The surface this binder covers on a bacterial phospholipase takes in a strand near the target's N-terminus, a neighbouring loop and helix, and a small patch near the C-terminus. The binder is an 88-residue miniprotein. All the structures and outcomes described here come from computation, with nothing measured at the bench.

The target sequence is: MKQFFQKGSKPNQLVVAFHGTGGNEYQLLTTIATLYPEASVLSYLGTEGVGEQRRFFAPLVNGALSRANFDERVTAFLEEVWQPQKLYDEVIFIGYSNGANFILGLLEKNPTIANTVILLHPSNLGYQYVSGEFATKVIVTTGAQDELSIPGQVLSLANQLKKHFPVDFLLVDGGHGLSEEEVTKIKEVL

The starting binder is: METYRLEELTPEEKREALREARRNLAGRIPEVPGFEEVPDEILEEAVERARRRFAGLHSAIAYEILRTGQSDLFIEAFARELEAVLRR

Folding the sequences together gives this model.
Amino acid sequence: MKQFFQKGSKPNQLVVAFHGTGGNEYQLLTTIATLYPEASVLSYLGTEGVGEQRRFFAPLVNGALSRANFDERVTAFLEEVWQPQKLYDEVIFIGYSNGANFILGLLEKNPTIANTVILLHPSNLGYQYVSGEFATKVIVTTGAQDELSIPGQVLSLANQLKKHFPVDFLLVDGGHGLSEEEVTKIKEVL
Amino acid sequence: METYRLEELTPEEKREALREARRNLAGRIPEVPGFEEVPDEILEEAVERARRRFAGLHSAIAYEILRTGQSDLFIEAFARELEAVLRR
């Protein structure tokens, strides 16, 4: 999996980024610069599809997750790509849309993979979390008019996550795109 | 871990990125009617001002965002800085 890395001025803080469908390893860098201006950044490029179809796992089929492909991609990332980050005291995962959904698959397998997880406009795809409660802080956002990350379904996801994690659910005015309001609200709960 | 570094763009690479940005952002910068006709020097100044709002975002990344025309907070900041530069 292709990756971009930029060292920050705060060497113990790492932000790990996962782009949305059709994005690239640069898509979240301005959001990260606003939230964590001093962090090191590790950003991945999805290996499924090309161009406008690029993502971290296969497209949904009739609105449903292809669990075999999804689990394969998640396991391959955890076993072959992701290395334990012993050099960092604080690890933040941030994902947008398809990338947020991929992080949710990572949390299914490794609920302590990061200290903080920021899920921008995710979908509720029927995740099954390991038993227990974890200190991993989770922030979930969506837009009130988002037709892909539907607010009621994302609220249900947030409530499911609250059984295992400390969660903040943030609803912003707008659609599927990222906004300054969204970033401002995230700052308030960090 | 070894640091991966982006290379600075050459002047020619910046000009090419801006040429593509004009095509890809056409009609999407309402703050600046006639955005497509703004000289490169003015666009470059607006890029530099906008970069400072994002912890000095690397210039190669800033120009890539403009070149592709992807929706991004940088586009909004760039549009506002460009409007401010043109109003001077």

In the starting model, binder Tyr4 and Leu6 lie against target Phe4. The binder's third helix brings Ile61 and Glu64 to target Tyr26, several binder side chains gather around target Thr30, and binder Arg80 forms a salt bridge with target Glu180. Each step makes one replacement in the parent sequence, meaning the best design so far, and is judged against it.

Is Val85Ile worth making in the binder? Not for binding, where no change is expected. Position 85 sits in the fourth helix, and neither valine nor the slightly larger isoleucine keeps a steady contact with the target. Some contacts shift at the binder's N-terminus, to no net effect, and the parent sequence stays.

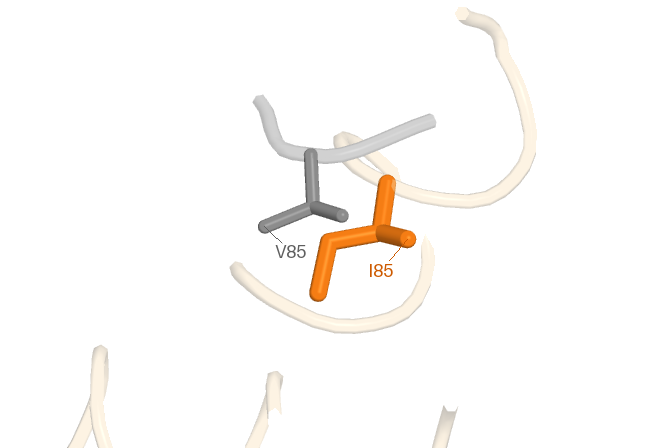
Val85Ile has no target residue near enough to draw; in the close-ups, old side chains are gray, new ones orange and target residues blue. Here and below, any dashes link polar atoms that lie close in one sampled model; the text follows the consensus of the predictions, so the two can differ.

What is Ala55Gly predicted to do to binding? Nothing. This loop alanine only grazes target Ala33 and Pro37, and glycine has no lasting contact at all. The lost methyl group was probably contributing little. Ala55 remains.

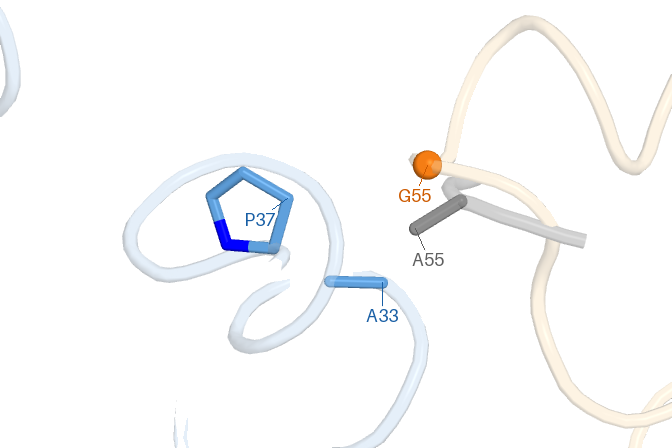
Ala55Gly is shown with target Ala33 and Pro37.

How does Tyr4Leu change affinity for the target? The prediction leaves it about the same. Tyrosine, on the binder's strand, rests against target Phe4, whereas leucine lies against target Glu25 and makes a backbone hydrogen bond with target Gln3. One set of contacts seems to stand in for the other, and Tyr4 is kept.

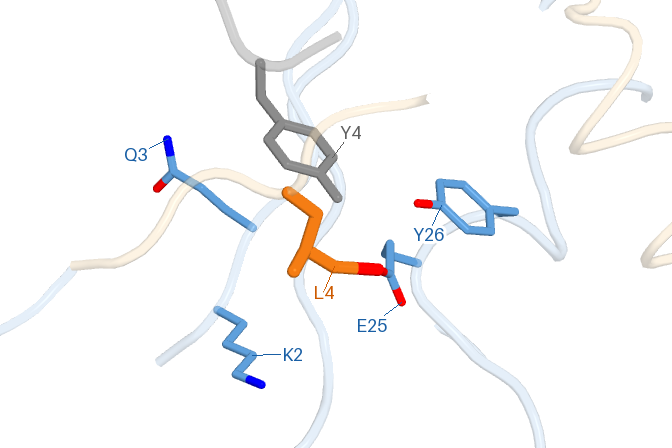
Tyr4Leu, with the old binder laid onto the new pose, appears beside target Lys2, Gln3, Glu25 and Tyr26.

Does Ile61Leu weaken binding? Yes, it is predicted to. Isoleucine reaches from the third helix to target Tyr26 and Leu29, but with leucine the complex cannot be modelled confidently, so there are no new contacts to trust. The two side chains have the same size and differ in where they branch, which suggests that shape matters here. The parent sequence keeps Ile61.

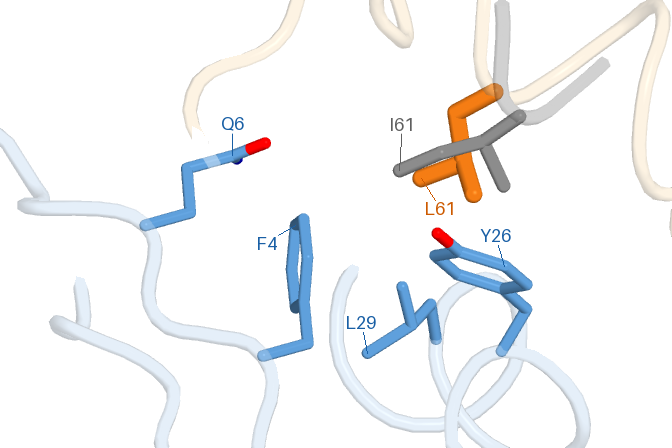
Ile61Leu is drawn among target Phe4, Gln6, Tyr26 and Leu29.

Would Thr3Met be worthwhile? Not for affinity, which is expected to hold steady. This strand threonine has no stable target contact, while the longer methionine reaches target Phe5. Elsewhere, the hydrogen bond to target Thr30 passes from binder Asp72 to Ser71. The added hydrophobic contact brings no evident benefit, and the replacement is dropped.

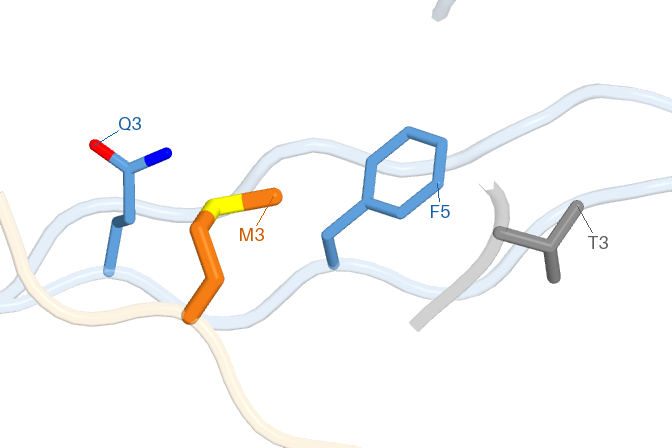
Thr3Met, with the old binder overlaid on the new pose, is shown with target Gln3 and Phe5.

Which word describes the computed effect of Ile65Asn on binding? Neutral. Isoleucine in the third helix just brushes target Thr30, and asparagine's amide forms a hydrogen bond with it. Binder Asp72 loses its own bond to that threonine, so this may be an even trade. Contacts also rearrange along the binder's strand, and the parent sequence is unchanged.

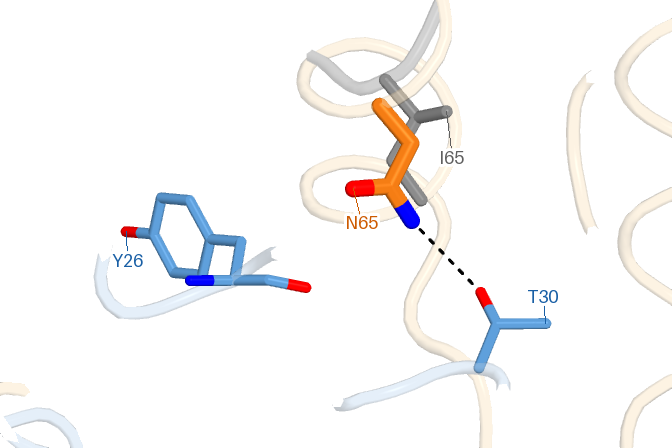
Ile65Asn appears with target Tyr26 and Thr30.

What does Glu2Val do to affinity? It probably leaves it unchanged, going by the prediction. On the binder's strand, glutamate skims target Phe5 and valine skims target Gln3. With so little contact either way, exchanging a charged side chain for a greasy one seems to matter little. Glu2 stays.

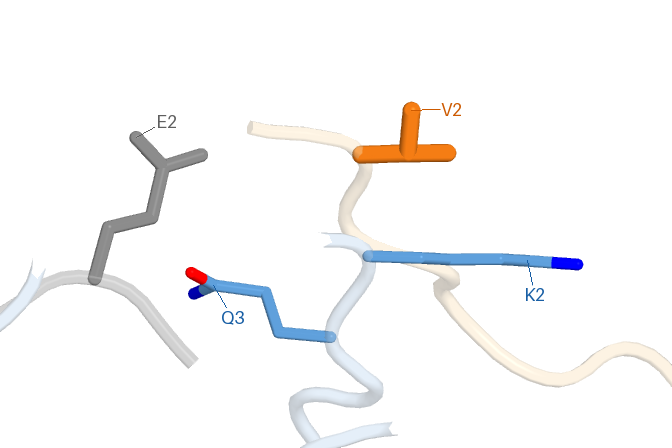
Glu2Val, with the old binder superimposed on the new pose, is shown near target Lys2 and Gln3.

Does Glu64Gln weaken binding? No, it strengthens predicted binding by a large margin. Both side chains lie against target Tyr26 from the third helix, and they have nearly the same shape, but glutamine carries no charge. Binder Thr68 gains a hydrogen bond to target Asn24, binder Gln70 settles against that same residue, and binder Met1 meets target Gln3. In exchange, binder Leu57 and Asp72 give up interactions with target Thr30, as does binder Ile61 with target Tyr26.

A plausible reading is that a negative charge is costly against this aromatic ring, which directly follows the acidic Glu25 in the target, and that an amide fills the space without that cost. Glu64Gln enters the parent sequence.

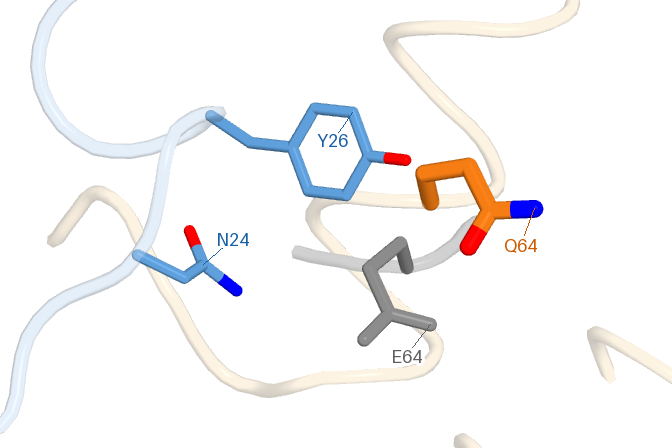
Glu64Gln is drawn with target Asn24 and Tyr26.

Is His58Arg worth adding? Probably, yes: a gain in binding is predicted. Histidine in this binder loop hardly reaches target Gln6. Arginine lies along that residue and donates a hydrogen bond to the backbone of target Lys7. Its long, flexible side chain probably spans a gap that histidine cannot. The parent sequence now carries both His58Arg and Glu64Gln.

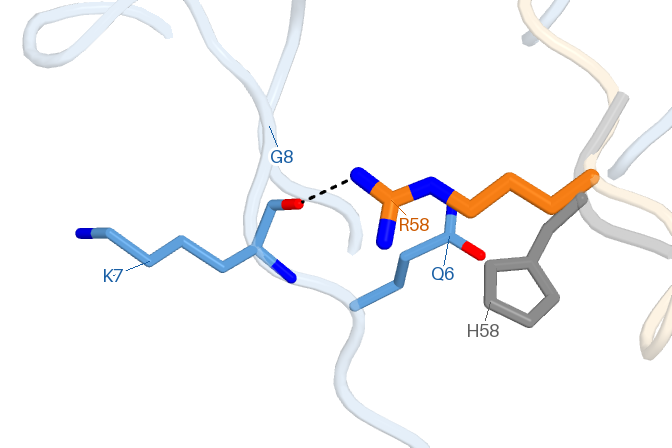
His58Arg is shown with target Gln6, Lys7 and Gly8.

What verdict sums up predicted binding after Gln64Gly? Decline, and a steep one. Glutamine rests on target Tyr26, while glycine, with no side chain, makes only glancing contact. Binder Ile65 picks up contact with the ring, but binder Tyr4 loses its hydrogen bond to it. Also gone are the bond from binder Gln70 to the backbone of target Gly22 and the contact between binder Leu73 and target Glu180. Being uncharged is apparently not enough, and the space needs filling too. Gln64 stays.

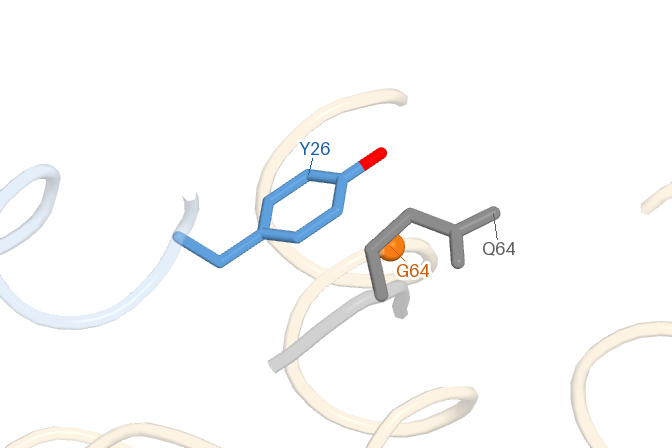
Gln64Gly appears beside target Tyr26.

How does affinity respond to Phe74Tyr? It is expected to stay about where it is. Either ring, projecting from the fourth helix, sits against target Thr30. The added hydroxyl finds no new partner, and the parent sequence retains phenylalanine.

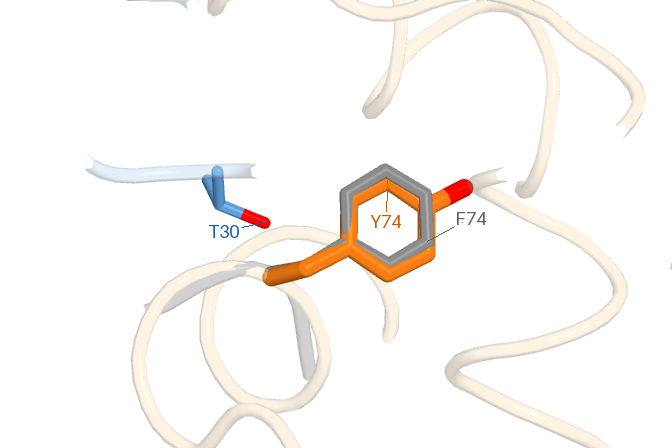
Phe74Tyr is drawn with target Thr30.

Does Met1Thr weaken binding? No, modelled binding looks unaffected. The binder's first residue touches target Gln3 in both versions, so the long methionine side chain seems dispensable. A new backbone hydrogen bond between binder Glu2 and target Met1 makes no clear difference, and the replacement is not carried forward.

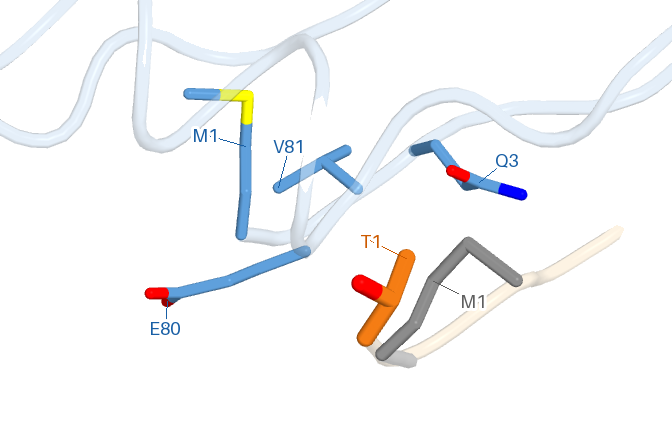
Binder Met1Thr is shown with target Met1, Gln3, Glu80 and Val81.

Is there a case for Tyr4Arg? Probably not, since binding is predicted to fall. In the current parent sequence, this strand tyrosine lies against target Lys2, Gln3, Phe4 and Glu25, and hydrogen bonds to target Glu25 and Tyr26. Its backbone also pairs with target Gln3 and Phe5.

Arginine preserves that pairing, the Phe4 contact and the Tyr26 bond, and it forms a salt bridge with Glu25, but it loses the rest of the packing. Even with another salt bridge, from binder Glu2 to target Lys2, charge pairing seems a poor substitute for the ring's broad contact. Leucine was tolerated here in the starting design, where tyrosine was less engaged, so a ring may not always be essential. Tyr4 is retained.

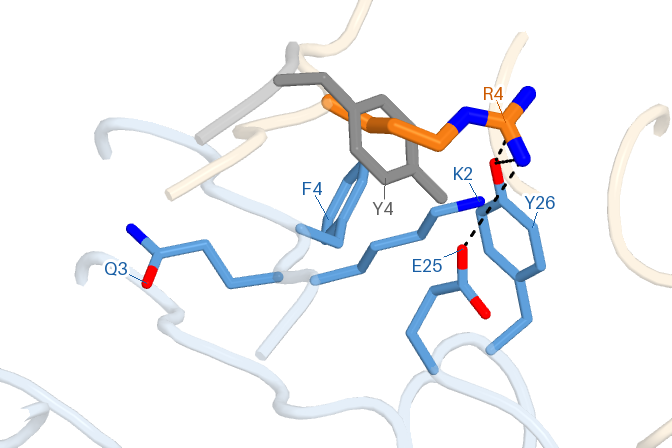
Tyr4Arg appears among target Lys2, Gln3, Phe4, Glu25 and Tyr26.

How does predicted binding compare after Gln64Asp? Weaker. Aspartate still touches target Tyr26 and adds a hydrogen bond to target Asn24. The binder loop from Phe54 to Gly56 gains contacts too, but binder Tyr4 loses its backbone bond with target Gln3 and its packing against target Gln3 and Phe4. The result fits the idea that this site disfavors a negative charge, though aspartate's shorter reach may also count. Glutamine remains.

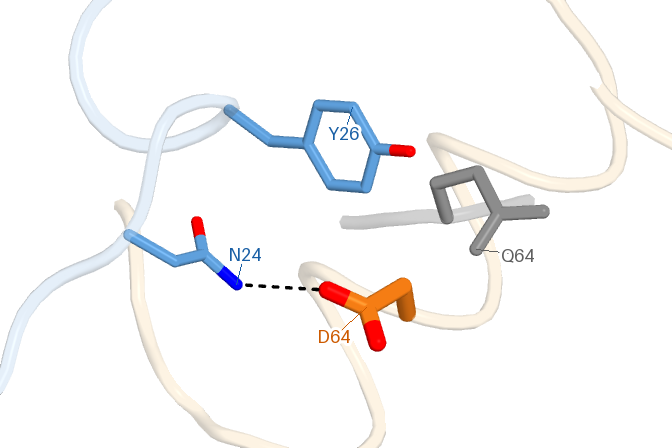
Gln64Asp is shown with target Asn24 and Tyr26.

How does Arg67Ala affect affinity? No real change is predicted. This third-helix arginine makes only a passing contact with target Tyr26, and alanine makes none that persists. The long side chain appears to add little to the interface, and the parent sequence stands.

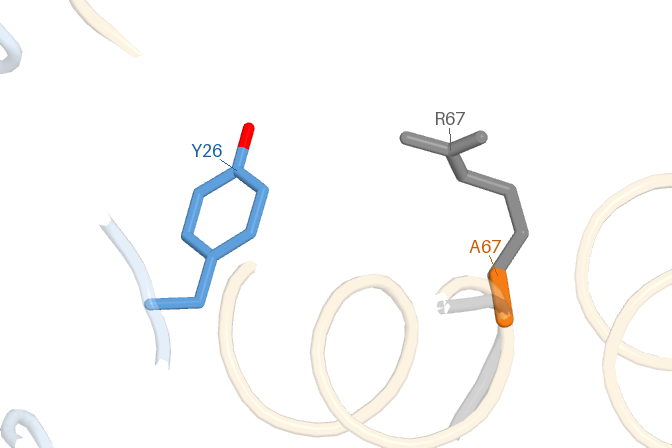
Arg67Ala is drawn with target Tyr26.

Does Gln64Trp weaken binding? Yes, and the predicted loss is large. Tryptophan lies against target Tyr26, as glutamine does. Elsewhere, binder Leu57 meets target Thr30, and binder Glu76 comes close to the like-charged target Glu180. These contacts do not readily explain so large a drop, though the bulky ring may disturb how the binder seats. Gln64 is kept.

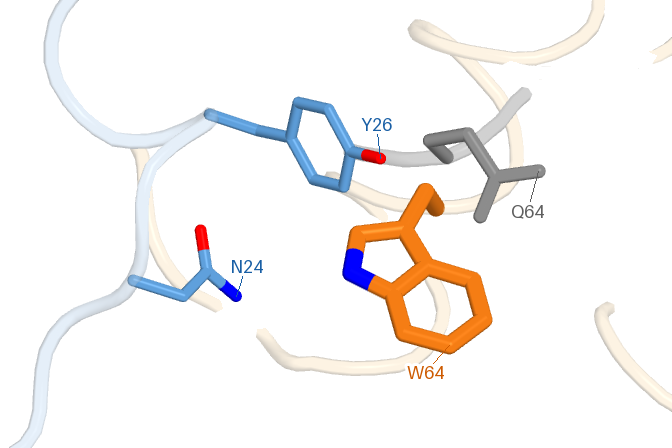
Gln64Trp appears with target Asn24 and Tyr26.

The best design overall combines His58Arg and Glu64Gln. It has a confidently modelled interface and is predicted to bind far better than the starting binder.

Its sequence is: METYRLEELTPEEKREALREARRNLAGRIPEVPGFEEVPDEILEEAVERARRRFAGLRSAIAYQILRTGQSDLFIEAFARELEAVLRR

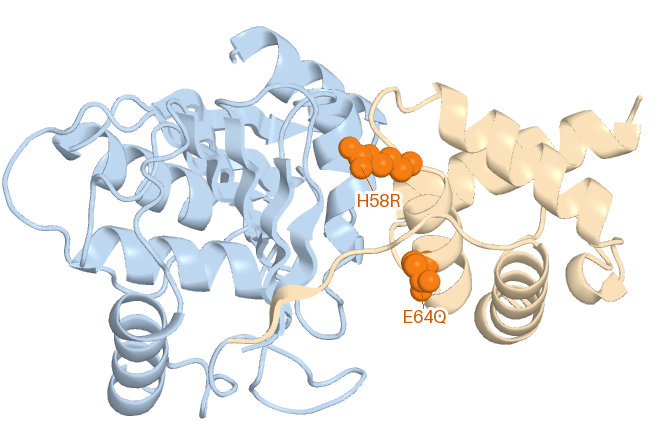
The whole final complex shows the target in pale blue and the binder in pale orange, with the His58Arg and Glu64Gln side chains as orange spheres.

The predictions favor, above all, a neutral, medium-sized side chain at binder position 64, against target Tyr26. Glutamine does best of those tried, with both acids, glycine and tryptophan behind it. They also favor a long hydrogen bond donor at binder position 58, where arginine reaches target Gln6 and the backbone of target Lys7. Binder Ile61 is worth preserving against target Phe4 and Leu29, as is binder Tyr4, which combines strand pairing with broad side-chain contact.

Around these positions, binder Thr68 and Gln70 hold the target loop from Gly22 to Asn24, and binder Arg53 and Arg80 pair with target Glu180, though none of these is tested by replacement. Target Thr30 accepts either phenylalanine or tyrosine at binder position 74, and the replacements at binder positions 1, 2, 3, 55, 65, 67 and 85 make little predicted difference. In the binder, the things to avoid are an acid, a gap or a bulky ring at 64, leucine at 61, and giving up the packing of Tyr4 for a salt bridge.